# Nanobody variants against a DUF7344 domain-containing protein

The target was a DUF7344 domain-containing protein from Haladaptatus sp. W1.

Target sequence: MTGRQTRESTIELAGRRDTTLSATMLFDVLASPHRRFILTHMSPENEITVDELARRLVIWETDRMVTDTVDENSHRIRTKLVHVHLPKLADKGLIDYDREQGTVVLRETEALDAIEQFLELTDHL

Starting nanobody, numbered sequentially along the chain: QVQLQESGGGLVQAGGSLRLSCAASGGTSSIIAMGWFRQAPGKEREFVAASVTNGGPTYYADSVRGRFTISRDNAKNTVYLEMNSLKPEDTAVYYCAAFRLSSGGSSTRILTVFWGQGTQVTVSS

Co-folded model of the target and the binder:
């Protein structure tokens, strides 16, 4: 081989809200520990509030007993969720995010399946 | 743990070329992909290119497809980014990233991302 990559095994699926499966979707989404947590620790099709999700993220980050600043740390993480992570995941079709009610649902979609398929593919390497 | 060292950045005129390299050391056995992200002033860090290990596929952001080429030297745990036909819009700090997939116990998988310190690429018009 003259250094040519194996393009036939590249996953690139064109789609709508739930099938935005470009390389940018895969690697941008997976690059953030908060977004990885959402995709791997939330129960699909179950609703959670942004505030509760923020509290779970604080606990997960510390990997410890909650101390004296959980509510303050949750507020900072909530701000990042509202302005960065949830809009990005919703734009990729991975979640439904209701700004007015402050609720999030992780959707079992083709986009989530593609992320899982990518991870399964790399397990065989 | 995993440490990444980028090199090859610098100042180049529009239309020119640069080659970035990134060597990984320490705890590299479960790295499934290595790649490049970039961050321009005032923007979020964005995906550029990635190479999956062990003969796996390569991925590119649409904005660099056809101009940039990612390659790997598996024996050296090193990834390269050949950047051709550079534009002022490519000006950014370029970060190497390594994606590690490991077991979290039971059926849990943990995806971890490691970052280099970044190398500046400046494209003058």
């Amino acid at each position: 081989m003259t250094g040519r990559q194996t393009r036939e095994s590249t996953i690139e699926l064109a789609g709508r809200r739930d099938t935005t499966l470009s390389a940018t979707m895969l690697f941008d989404v997976l690059a953030s520990p908060h977004r990885r947590f959402i995709l791997t620790h939330m129960s699909p099709e179950n609703e959670i509030t942004v505030d509760e999700l923020a509290r779970r993220l604080v606990i997960w980050e510390t990997d410890r007993m909650v101390t004296d600043t959980v509510d303050e740390n949750s507020h900072r993480i909530r701000t990042k969720l509202v302005h960065v992570h949830l809009p990005k995941l919703a734009d990729k079709g991975l979640i439904d995010y209701d700004r007015e009610q402050g609720t999030v649902v992780l959707r079992e979609t083709e986009a989530l399946d593609a992320i899982e398929q990518f991870l399964e593919l790399t397990d065989h390497l | 743990q995993v440490q990444l060292q980028e090199s090859g950045g610098g100042l180049v005129q529009a239309g020119g070329s640069l080659r970035l390299s990134c060597a990984a050391s320490g705890g590299t056995s479960s790295i499934i992909a290595m790649g490049w992200f970039r961050q321009a002033p005032g923007k979020e860090r964005e995906f550029v290119a990635a190479s999956v290990t062990n003969g796996g596929p390569t991925y590119y952001a649409d904005s660099v497809r056809g101009r940039f080429t990612i390659s790997r030297d598996n024996a050296k745990n090193t990834v390269y980014l050949e950047m051709n036909s550079l534009k002022p819009e490519d000006t950014a700090v370029y970060y190497c990233a390594a994606f590690r997939l490991s077991s979290g116990g039971s059926s849990t998988r943990i995806l971890t991302v490691f970052w280099g310190q970044g190398t500046q690429v400046t494209v003058s018009s």

Every structure here was computed, and every verdict on binding came from those predictions rather than from measurement.

## S30G + P57R + I110K

We began with the starting nanobody as the reference. Its Ser30 in CDR1, Pro57 in CDR2 and Ile110 in CDR3 had no steady target contacts. Predicted binding was sharply reduced. The variant could not be placed reliably, and no lost contact explained why.

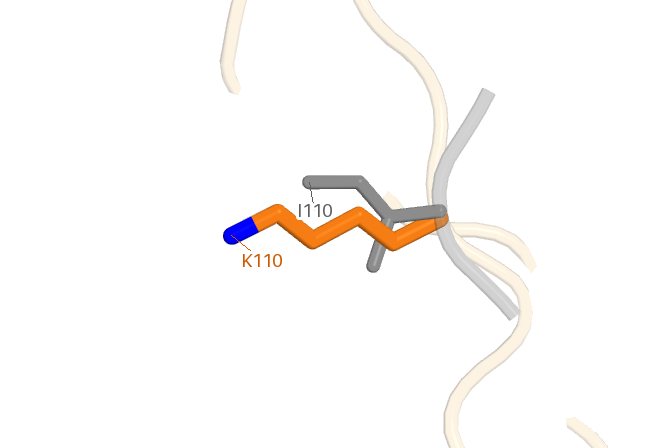
I110K is shown with the old side chain gray and the new one orange; target residues, blue in these close-ups, are too distant to appear. Dashes in these pictures mark polar contacts in a single prediction; the description keeps to bonds found in a majority of the models.

## S30G + S107T + I110T

These changes also fell on binder residues without steady contacts, two of them in CDR3. The variant underperformed in silico and had no dependable pose. Glycine may have loosened CDR1, but that change was never tested alone.

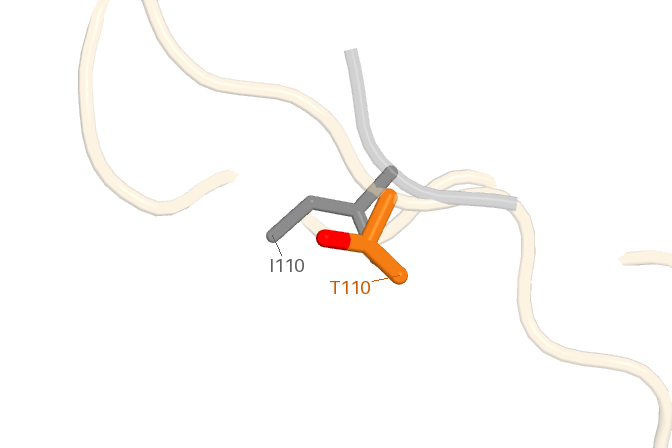
I110T is shown, with no target residue near enough to draw.

## L101Y + T112D

Neither Leu101 nor Thr112, both in CDR3, engaged the target consistently. Predicted affinity rose, and this variant became the reference.

In a shifted pose, Tyr101 hydrogen-bonded to the target's Thr122 and Leu119 backbone and packed against Thr122 and Asp123. Asp112 formed a salt bridge with target Arg64. Either new polar anchor could have helped.

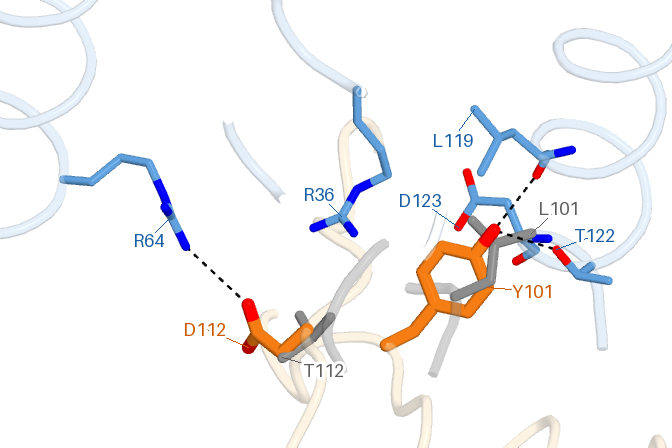
L101Y + T112D is shown with target Arg64, Leu119, Thr122 and Asp123.

## P57R + F99I + V113L

In CDR3, Phe99 lay against the target's helical Phe27, Leu30 and Ala31, and Val113 touched Ala31. Binder Pro57 had no steady partner. Predicted affinity fell steeply, and no reliable pose emerged. Perhaps isoleucine could not cover that hydrophobic patch as the ring had, though the other changes could have contributed.

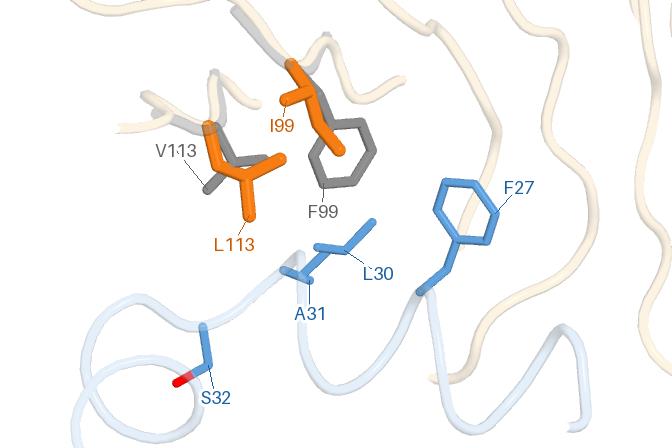
F99I + V113L is shown with target Phe27, Leu30 and Ala31.

## Y101L + R109D

Here the binder gave up Tyr101, with its hydrogen bonds to target Leu119 and Thr122, and Arg109, which formed a salt bridge with target Asp123. The result was a poorer predicted binder.

The pose moved, leaving Leu101 against Thr122 and Asp109 paired with target Arg36 beside Trp60. The binder's Asp112 lost its salt bridge. Apparently the new contacts did not repay the losses in this setting.

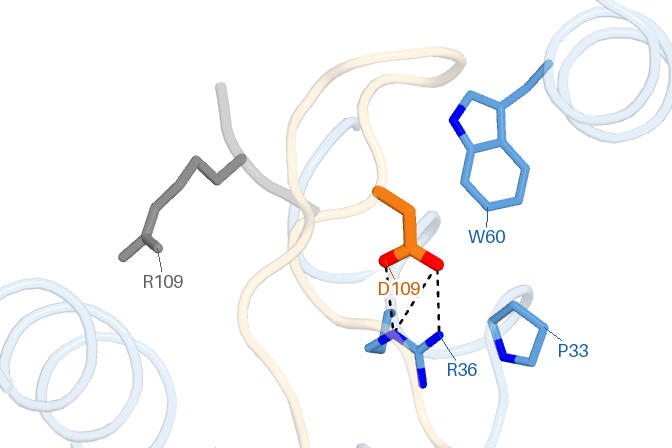
R109D is shown with target Arg36 and Trp60.

## I32L + Y59A + I110Y

The binder's Ile32 touched target Thr122 and Leu125, and Ile110 touched Arg64. Tyr59, in CDR2, spanned the target's Ile11, Ala23 and Phe27. This variant underperformed badly in silico, with no trustworthy pose. Trimming a broad aromatic surface to a methyl group was a plausible cause, though not an isolated one.

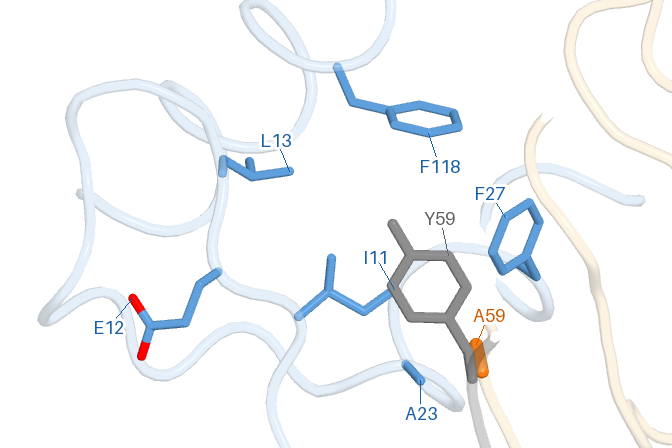
Y59A is shown with target Ile11, Ala23 and Phe27.

## N54S + T108I

Asn54 in CDR2 and Thr108 in CDR3 both lacked steady contacts. Predicted binding was essentially unchanged, so the reference stayed. Ser54 only grazed target Leu125 and Ile108 found no regular partner, which probably left little to gain or lose.

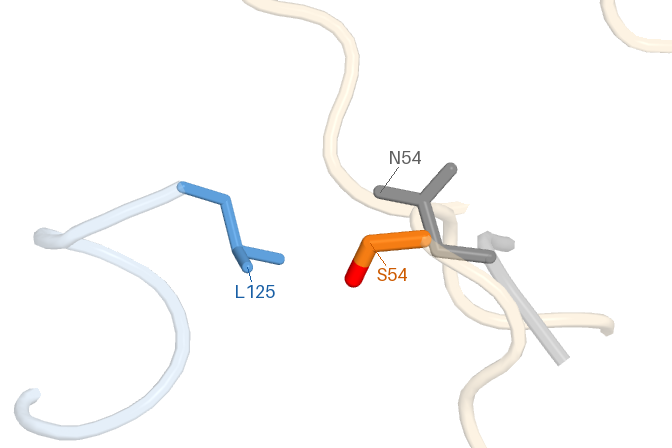
N54S is shown with target Leu125.

## F99H + Y101H

Histidine replaced two CDR3 rings: Phe99, on the target's Phe27 patch, and Tyr101, beside target Leu119, Thr122 and Asp123. Predicted affinity dropped sharply, and the pose became uncertain. A smaller, more polar ring may have suited the hydrophobic patch poorly, consistent with the earlier variant lacking Phe99.

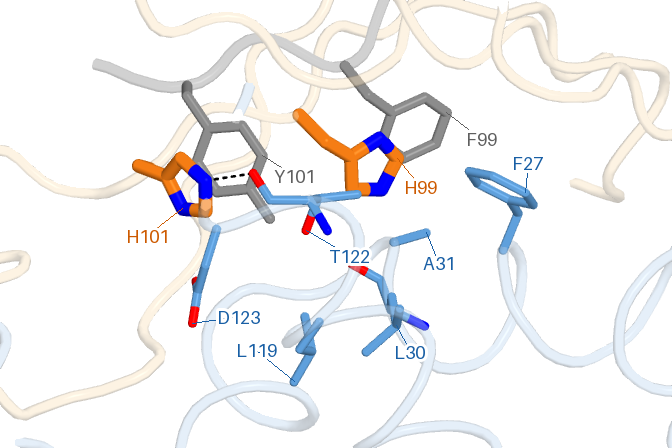
F99H + Y101H is shown with target Phe27, Leu30, Ala31, Leu119, Thr122 and Asp123.

## T53Q + T108I + R109D

The binder's Thr53, in CDR2, and Thr108 had no steady partners, while Arg109 paired with target Asp123. This combination outperformed the reference in silico and replaced it.

Ile108 now packed against target Thr40 and hydrogen-bonded through its backbone to Arg36. Gln53 merely brushed target Leu125, and Asp109 brushed Trp60. We had seen both CDR3 changes before without benefit, so context seemed to matter. Perhaps releasing Asp123 let the loop settle where isoleucine could pack.

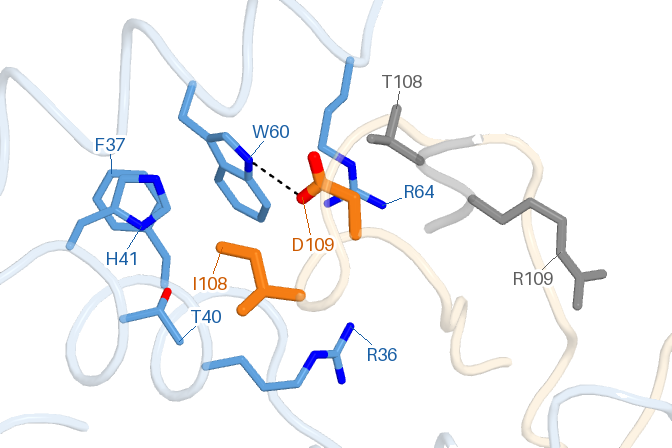
T108I + R109D is shown with target Arg36, Thr40 and Trp60.

## I32L + A50F + D112V

Binder Ile32 rested on target Phe118, Thr122 and Leu125, Ala50 in CDR2 touched Phe27, and Asp112 paired with Arg64. The variant was a much poorer predicted binder and lacked a convincing pose. A bulky ring at position 50 may have crowded Phe27, although the other changes also put contacts at risk.

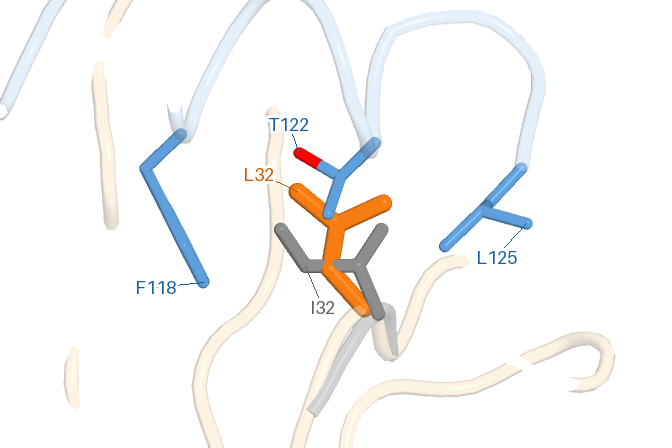
I32L is shown with target Phe118, Thr122 and Leu125.

## Y101L + I110T

By now the binder's Tyr101 had no steady contact, and neither did Ile110. Predicted binding was improved, and we carried both changes forward.

Leu101 packed against target Leu119 and Asp123, while Thr110 stayed unengaged. In CDR2, Val52 and Gln53 gained contacts with target Thr122, and Tyr59 reached Phe118, though the Arg64 salt bridge disappeared. Leucine may have fitted this arrangement better, whereas its earlier return had removed tyrosine's hydrogen bonds.

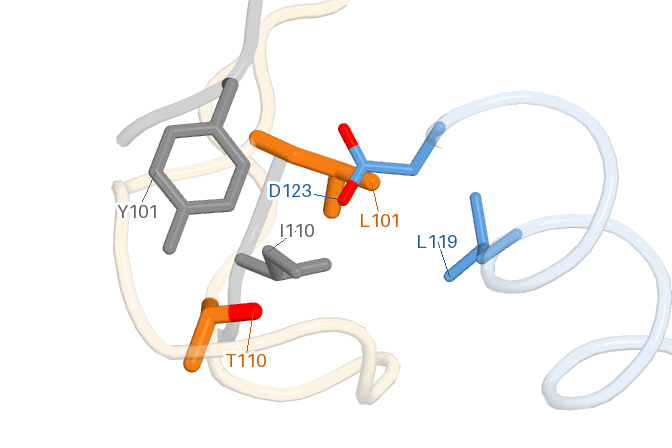
Y101L + I110T is shown with target Leu119 and Asp123.

## S107F + I108V

Binder Ser107 skimmed target Glu116 and Leu119. Ile108 packed against Arg36, Thr40 and Glu116, with a backbone hydrogen bond to Arg36. Predicted affinity held about level, and we kept the reference.

Phe107 took over that bond and packed broadly, from target Arg36 and Thr40 to Leu119, while Val108 moved toward Phe37 and Trp60. One hydrophobic residue seemed to have substituted for another.

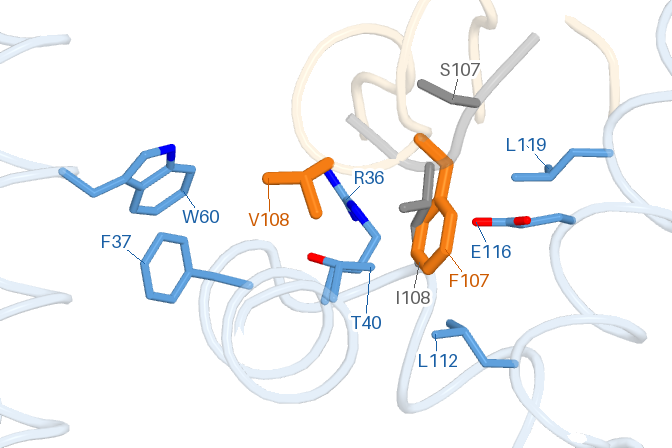
S107F + I108V is shown with target Arg36, Phe37, Thr40, Trp60 and Leu119.

## I32K + N54L + P57Y

Binder Asn54 hydrogen-bonded to the backbone of target Leu125. Ile32 lightly touched the surface around Thr122, and Pro57 had no steady contact. Predicted binding was reduced.

Lys32 met target Thr122, Leu54 packed against Leu121 and Leu125, and Tyr57 made only glancing contacts. Leucine's side chain cannot hydrogen-bond, and Gln53 lost its bond too, so packing probably failed to replace those polar links.

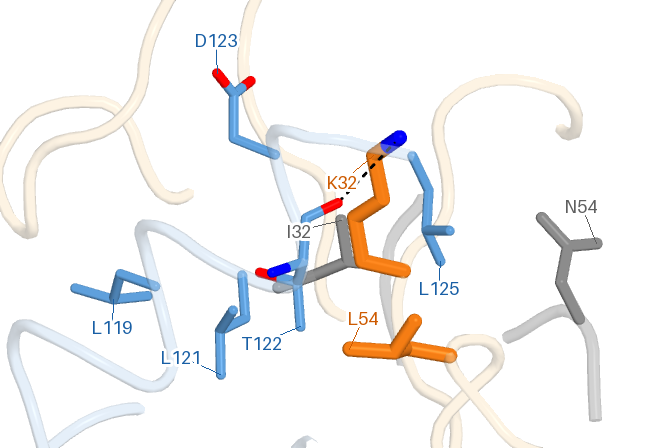
I32K + N54L is shown with target Leu121, Thr122 and Leu125.

## G105A + L111W

In CDR3, Gly105 grazed target Asp123, while Leu111 packed against Leu30 and Arg36 and made a backbone hydrogen bond to Arg36. The variant underperformed in silico.

Ala105 had no steady partner. Trp111 kept the bond and reached target Phe118 and Leu119, but binder Val52, Gln53 and Asn54 all lost interactions. The large ring may have nudged CDR2 away.

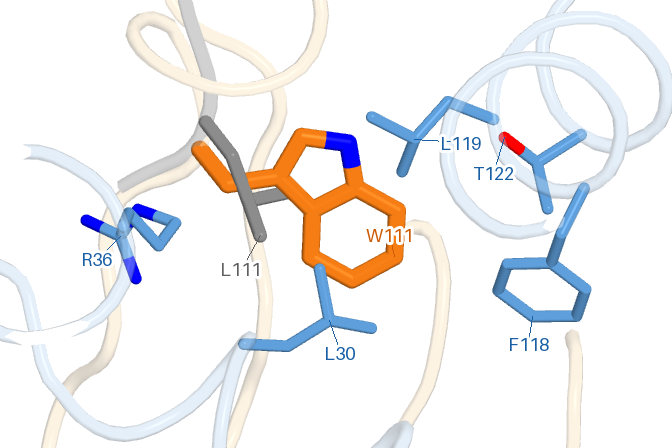
L111W is shown with target Leu30, Arg36, Phe118 and Leu119.

## A33E + F99M + L111F

Ala33, in CDR1, sat at the edge of target Phe27, with binder Phe99 on the same patch and Leu111 against Leu30 and Arg36. Predicted affinity fell a long way, and no pose was dependable. Adding a charge beside a hydrophobic patch, losing the ring at 99 or enlarging 111 could each have been responsible.

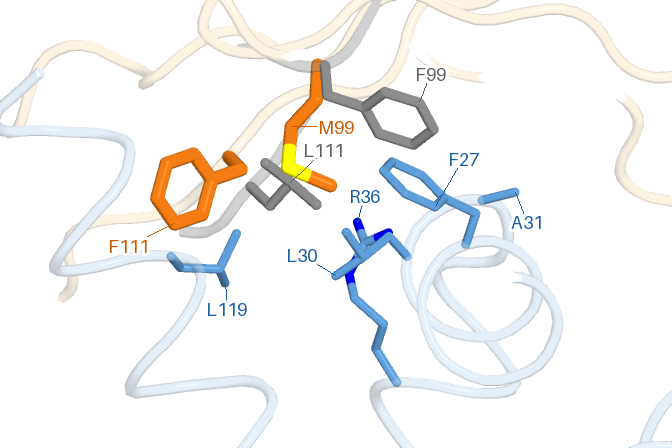
F99M + L111F is shown with target Phe27, Leu30, Ala31 and Arg36.

## I108V + D109R

Binder Ile108 held its contacts with target Arg36, Thr40 and Glu116, while Asp109 only brushed Thr40 and His41. Predicted binding was greatly reduced, with no reliable placement. Valine had been tolerated beside Phe107, and arginine in earlier references, so this loop's needs again seemed to depend on context.

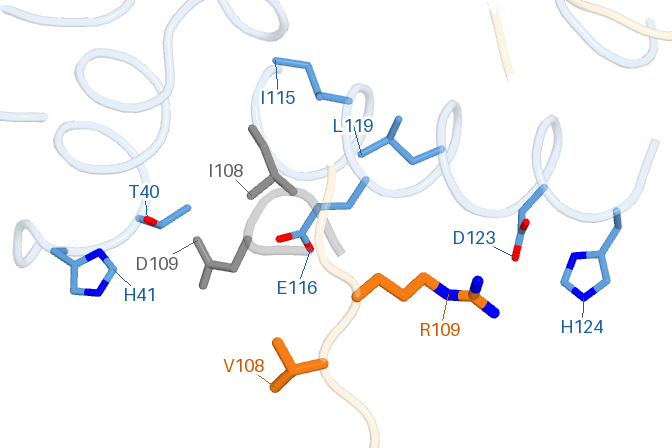
I108V + D109R is shown with target Thr40, His41 and Glu116.

## I32F + N54Q + D109Y

Binder Ile32 and Asp109 touched the target only lightly, while Asn54 bonded to the Leu125 backbone. This was a far poorer predicted binder.

Phe32 packed against target Phe118 and Thr122, and Tyr109 hydrogen-bonded to Glu120. However, Gln54 had no steady contact, and binder Gln53 and Ile108 lost their hydrogen bonds. The new rings may have gained contacts at the expense of established ones.

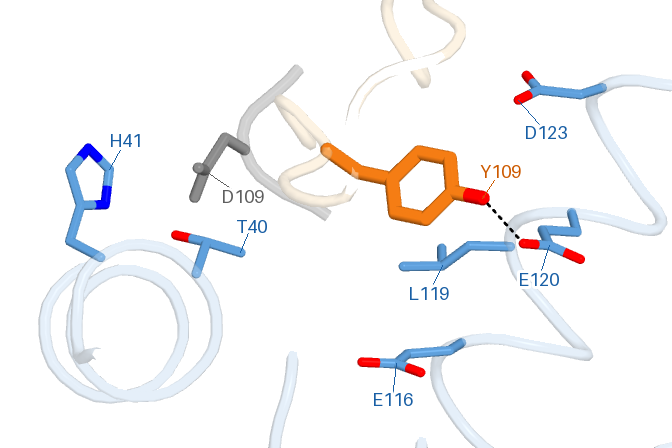
D109Y is shown with target Thr40, His41, Leu119 and Glu120.

## What the predictions favored

The best design was the Y101L + I110T variant. It carried T53Q + T108I + R109D + I110T + T112D relative to the start, with Leu101 restored. It far outperformed the starting nanobody in silico, although its modelled interface was only moderately certain.

Final sequence: QVQLQESGGGLVQAGGSLRLSCAASGGTSSIIAMGWFRQAPGKEREFVAASVQNGGPTYYADSVRGRFTISRDNAKNTVYLEMNSLKPEDTAVYYCAAFRLSSGGSSIDTLDVFWGQGTQVTVSS

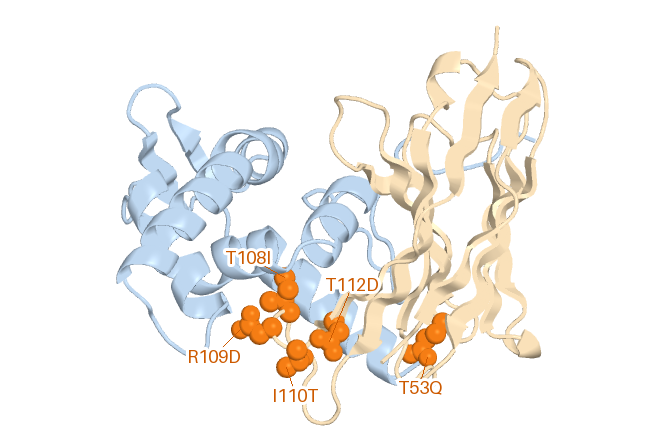
The final complex is shown with the target pale blue, the binder pale orange and side chains differing from the start as orange spheres.

The predictions favored a hydrophobic cradle for target Phe27, built from the binder's aromatic Phe37, Phe47, Tyr59 and Phe99 and its small Ala50. In CDR3, they favored aliphatic side chains: Leu101 against target Leu119, Ile108 against Arg36 and Thr40, and Leu111 against Leu30. In CDR2, they favored Val52 for packing, with polar Gln53 and Asn54 bonding to the backbone of target Thr122 and Leu125.

Because changes always came in groups, the warnings were tentative. The predictions argued against replacing binder Phe99 or Tyr59, enlarging positions 33, 50 or 111, and trading the CDR2 hydrogen bonds for extra packing.